A nanobody against a Toprim domain-containing protein

The starting design was a 126-residue nanobody that lay with its CDR2 and CDR3 loops against a helix and a neighbouring loop of its target, a Toprim domain-containing protein from unclassified Theionarchaea. All structures and binding outcomes described here were computed, and none was measured.

Target sequence: MKENVLTLIESLKKEESAIILVEGQRDVVALRKLGINHDIKKISGKRVFDDLSFLKGKNVIILTDFDRNGRALFKRIRNELEVMGFSPNVYYWQQLKNATKGQIKGIEELSQFSE

Starting binder, numbered sequentially rather than by an antibody scheme: DVQLVESGGGLVQAGGSLRLSCAASGFTVRDSTMYWGRQAPGKGREWVSGILPTLRASAYASSVKGRFTISRDNAKNTLYLQMNNLKPEDTALYYCVKLEFDDDSDDPNPRAILYWGQGTQVTVSS

In CDR2, Thr54 and Leu55 hydrogen-bonded to target Glu80, and Leu55 rested against target Ile77 and Leu81. Binder Arg56 bonded to the backbone of the target loop, where binder Lys65 also paired with target Asp51. Binder Trp47, Leu52 and Ala59 gathered around target Met84, while in CDR3, Leu99 covered target Val83 and Phe101 lay on target Asn79.

Once A57M was made in CDR2, the binder was predicted to grip about as tightly as the starting design. Methionine kept the alanine's contacts with target Phe49 and Leu52 and added Asp51, while binder Arg56 lost a hydrogen bond to target Arg47. The starting design remained the current lead.

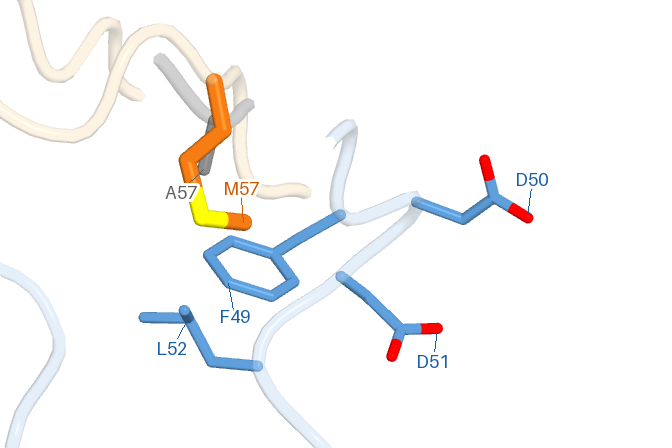
A57M beside target Phe49, Asp50, Asp51 and Leu52, with the old side chain gray, the new one orange and target residues blue. The close-ups each come from a single predicted structure, whose polar contacts are dashed; a bond that most other predictions lack is treated as absent in the text.

With L55M/D107N/N109G, the binder was expected to bind worse. Met55 reached target Leu21 and Ile43 but left Leu81, and the two CDR3 positions lost their faint contacts with target Lys75 and Arg78. Binder Arg56 and Pro108 also gave up hydrogen bonds. No single change could be blamed, and the mutant was set aside.

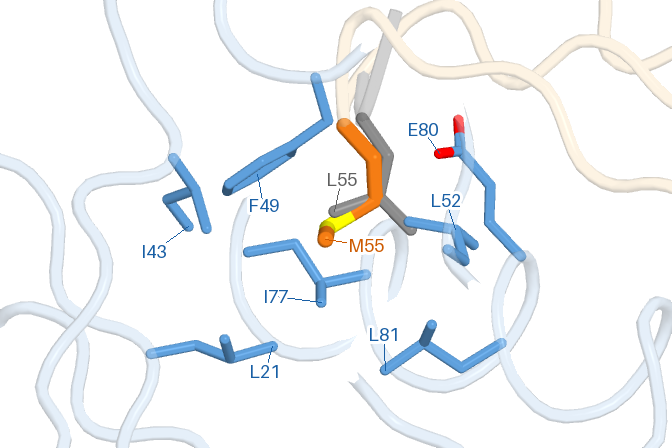
L55M among target Leu21, Ile43, Ile77, Glu80 and Leu81.

P110A left the modelled hold on the target tighter. This CDR3 proline had only grazed target Arg78, whereas alanine formed a backbone hydrogen bond to target Asn79, plausibly because removing the ring freed an amide NH and relaxed the loop. Binder Thr33, Thr54 and Phe101 gained contacts with target Glu80, Ile77 and Arg76, respectively, although binder Pro53 drew back from Glu80. This mutant became the current lead.

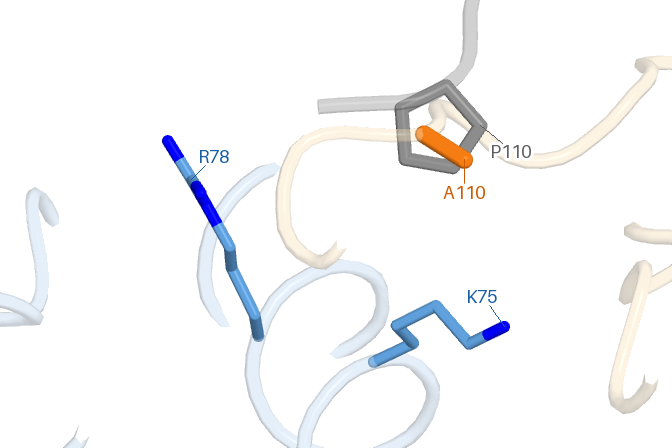
P110A near target Lys75 and Arg78.

D104Y counted as a neutral change for predicted binding and was not kept. Asp104 in CDR3 had formed a salt bridge with target Arg68, and tyrosine found no lasting partner. The ion pair apparently contributed little, as is common where water competes for the charges.

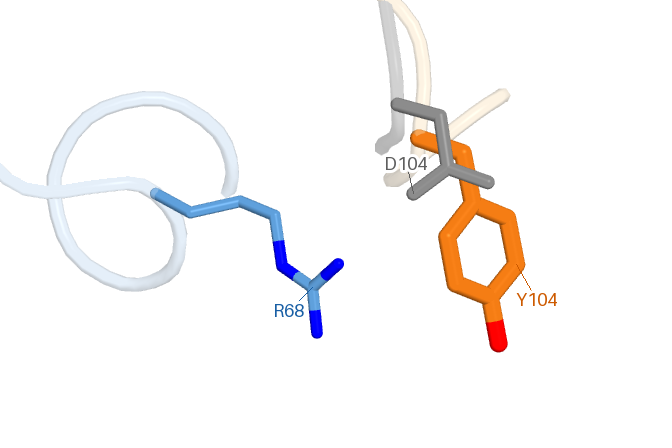
D104Y beside target Arg68.

The D102A mutant had a computed affinity similar to that of the current lead, which stayed in place. This CDR3 position bonded to target Lys75 through its backbone, and alanine did so just as aspartate had.

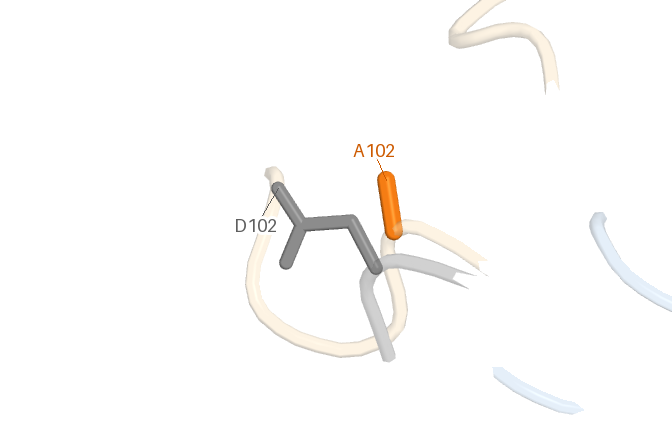
D102A, with no target residue close enough to be drawn.

Once S58G was made, the predicted grip loosened, and the change was dropped. Serine and glycine alike only skimmed target Phe49, Asp50 and Asp51, so the contacts did not explain the loss. Glycine may have made CDR2 too flexible.

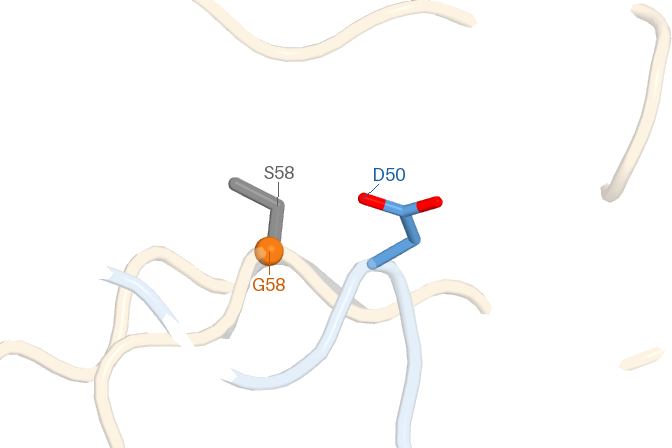
S58G near target Asp50.

With L99E, the binder was expected to bind far worse. Leucine had rested on target Asn79 and Val83; glutamate hydrogen-bonded to Asn79 but abandoned Val83. Binder Thr54 and Phe101 also slipped off target Arg76, and binder Pro108 off target Trp93. A carboxylate was probably a poor cover for the nonpolar valine, and leucine was retained.

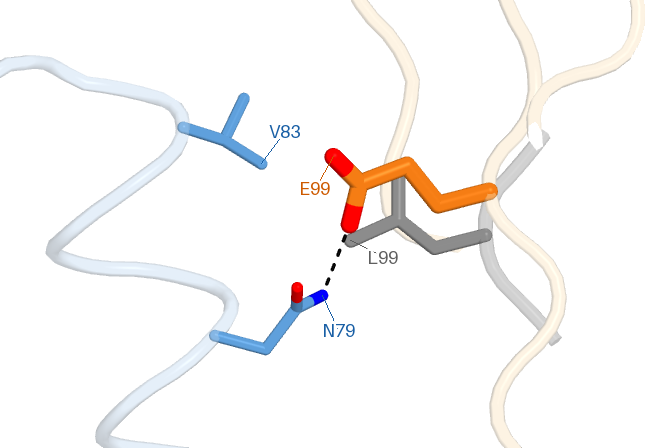
L99E beside target Asn79 and Val83.

T54I left the modelled hold about as it was. Isoleucine lost the threonine's side-chain hydrogen bond to target Glu80 but lay against that residue instead, preserving the backbone bond and the contacts with target Arg76 and Ile77. The hydroxyl thus seemed replaceable, though the current lead kept it.

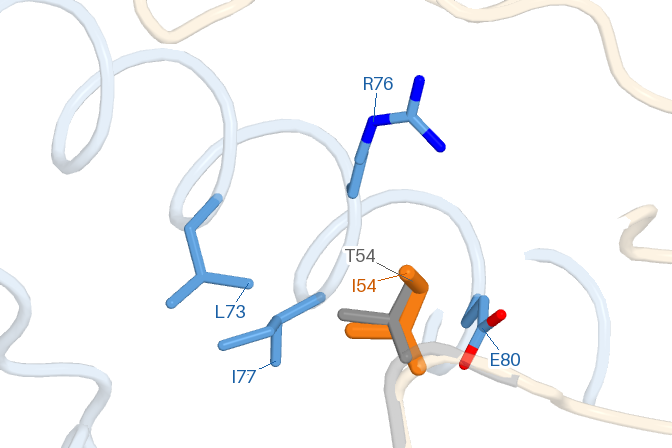
T54I among target Leu73, Arg76, Ile77 and Glu80.

L52P/D103L/D106P amounted to a severe downgrade in predicted binding and was discarded. Binder Leu52 had touched target Glu80 and Met84, Asp103 had formed a salt bridge with target Arg76, and Asp106 had brushed target Arg71. The mutant could not be placed reliably on the target. Lost contacts or loop distortion by the prolines might have been responsible, but the effects could not be separated.

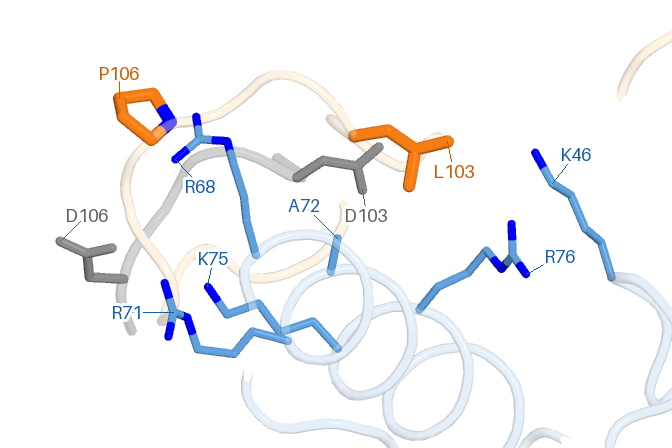
D103L and D106P near target Arg68, Arg71, Ala72, Lys75 and Arg76.

The L55G/S105E/A112V mutant had a far lower computed affinity than the current lead and was rejected. Before the changes, binder Leu55 had lain against target Glu80 and Leu81, while the backbones of binder Ser105 and Ala112 had bonded to target Lys75 and Asn79. Afterwards no dependable binding arrangement emerged. Loss of the leucine side chain was one plausible cause, though this mutant did not isolate it.

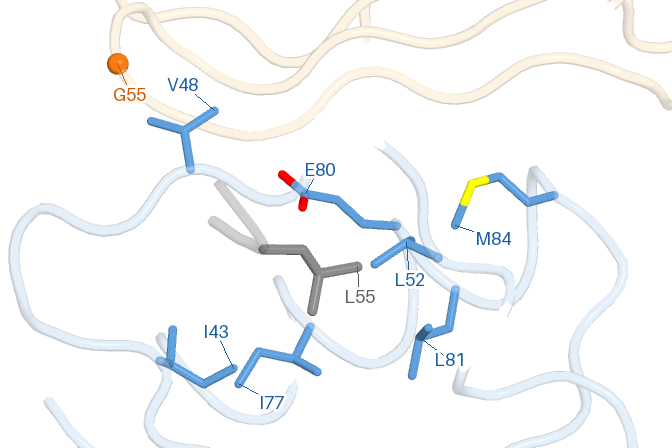
L55G laid onto the earlier design's pose, among target Ile43, Ile77, Glu80, Leu81 and Met84.

Once L55I/L99Q/D104F was made, the predicted grip became far looser, so the current lead stood. Ile55 still touched target Leu81, but Gln99, like glutamate before it, left target Val83 and hydrogen-bonded to Asn79. Phe104 leaned on target Arg68 in place of the salt bridge, and binder Phe101 shifted from target Arg76 and Asn79 to Lys75. The resemblance to L99E made the polar residue at 99 a suspect, without clearing the other changes.

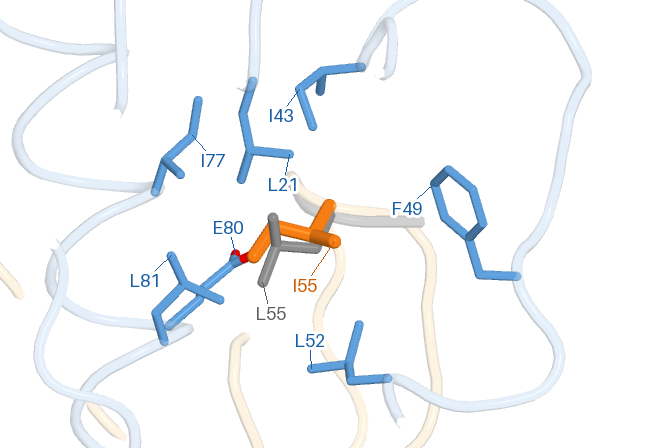
L55I among target Ile43, Ile77, Glu80 and Leu81.

With S105E alone, the binder was expected to bind about equally well, and the change was not adopted. The backbone bond to target Lys75 persisted, with no added salt bridge. The loss in the earlier mutant containing S105E therefore probably involved L55G, A112V or both.

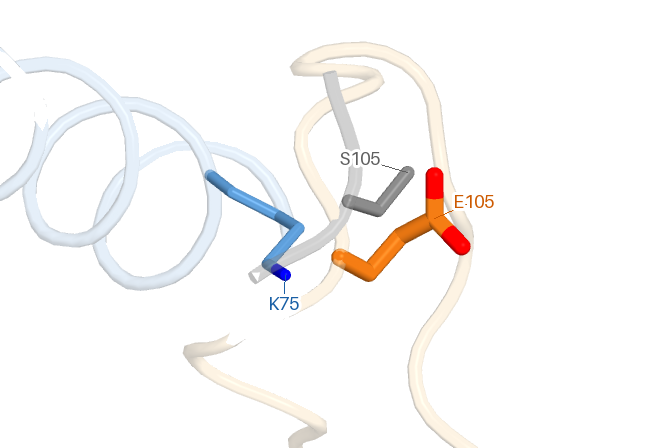
S105E beside target Lys75.

L99R left the modelled hold looser and was dropped. Arginine kept the contact with target Val83, hydrogen-bonded to Asn79 and formed a salt bridge with Glu82. However, binder Thr54 lost its contacts with target Arg76 and Ile77, and binder Phe101 also left Arg76. The long aliphatic stem may have partly stood in for leucine, while the bulky charged tip unsettled the neighbouring interface.

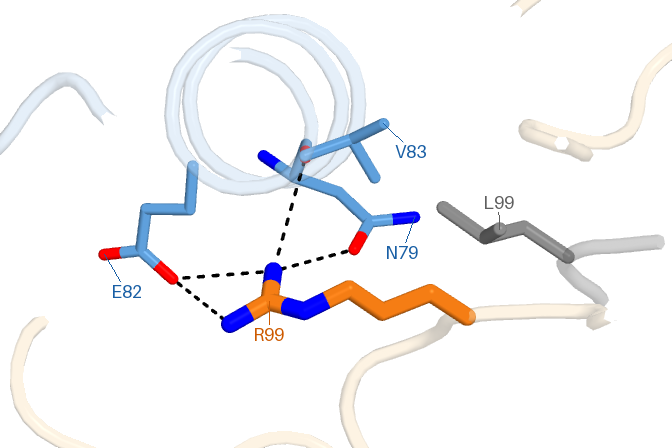
L99R beside target Asn79, Glu82 and Val83.

L55N was a severe downgrade in predicted binding and was rejected. Leucine had sat against target Glu80 and Leu81, whereas the asparagine mutant yielded no trustworthy complex. Since the two side chains are of similar size, the likely cost was that of placing a polar amide in a largely hydrophobic site.

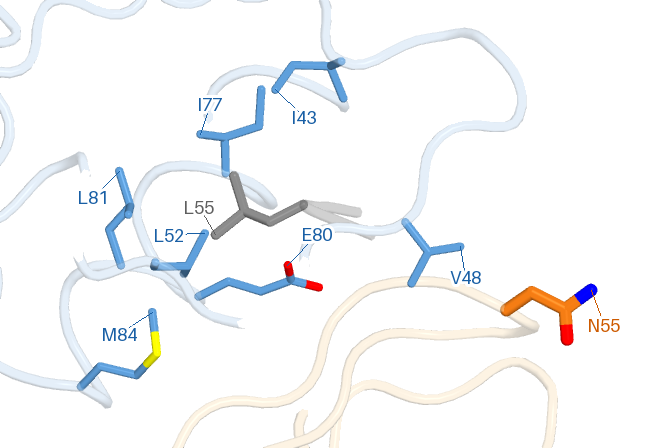
L55N laid onto the earlier design's pose, among target Ile43, Ile77, Glu80, Leu81 and Met84.

The A57V/S58N/S105I mutant had a higher computed affinity and became the current lead. Val57 added target Asp51 to the alanine's contact with target Leu52, Asn58 stayed at the fringe of the target loop, and Ile105 preserved the backbone bond to target Lys75. Framework Trp47 gained target Val83, while binder Asp104 lost its salt bridge with target Arg68. Closer nonpolar packing may have helped, but no one change could be credited.

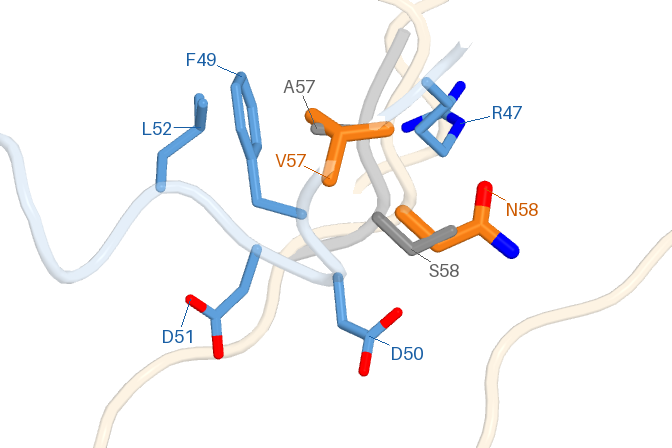
A57V and S58N near target Arg47, Phe49, Asp50, Asp51 and Leu52.

Once P53V was made, the binder was predicted to grip more tightly than the current lead, and the change was kept. This CDR2 proline had scarcely reached target Glu80, whereas valine hydrogen-bonded to it through the backbone. As at position 110, a freed amide NH was the probable benefit, apparently outweighing the packing lost between binder Leu55 and target Glu80 and between binder Leu99 and target Asn79.

The best design overall thus carried P53V/A57V/S58N/S105I/P110A. It was predicted to bind far better than the starting design, with a confidently modelled interface.

Final binder: DVQLVESGGGLVQAGGSLRLSCAASGFTVRDSTMYWGRQAPGKGREWVSGILVTLRVNAYASSVKGRFTISRDNAKNTLYLQMNNLKPEDTALYYCVKLEFDDDIDDPNARAILYWGQGTQVTVSS

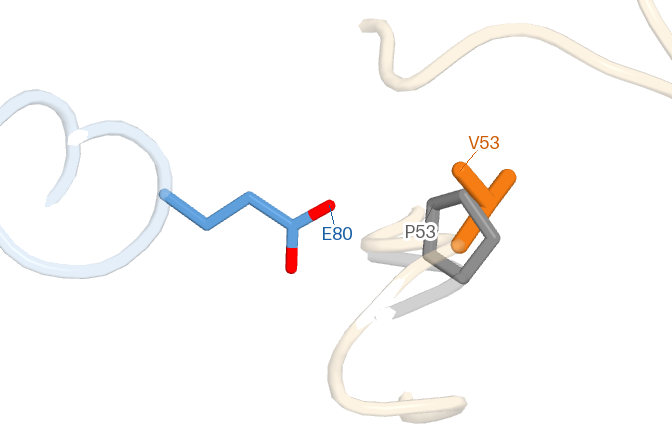
P53V beside target Glu80.



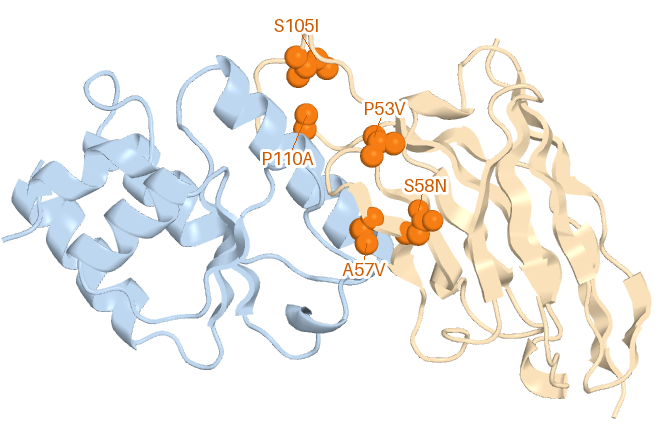
The final complex, with the target pale blue, the binder pale orange and the side chains that differ from the start as orange spheres.

Against this target, the predictions favored a binder that offered backbone hydrogen bonds to the helix: from positions 53 to 55 to target Glu80, from 110 and 112 to Asn79, and from 102 and 105 to Lys75. Valine at 53 and alanine at 110 served better than proline. They also favored leucine at 55 against target Leu81 and at 99 over Val83, with binder Trp47, Leu52 and Ala59 remaining around target Met84. Binder positions 54, 57, 102, 104 and 105 tolerated other side chains, and Val57, Asn58 and Ile105 were favored as a set. The changes to avoid were polar or charged replacements for the leucines at 55 and 99, even where these added hydrogen bonds, along with glycine at 58 and, less certainly, new prolines in the binding loops.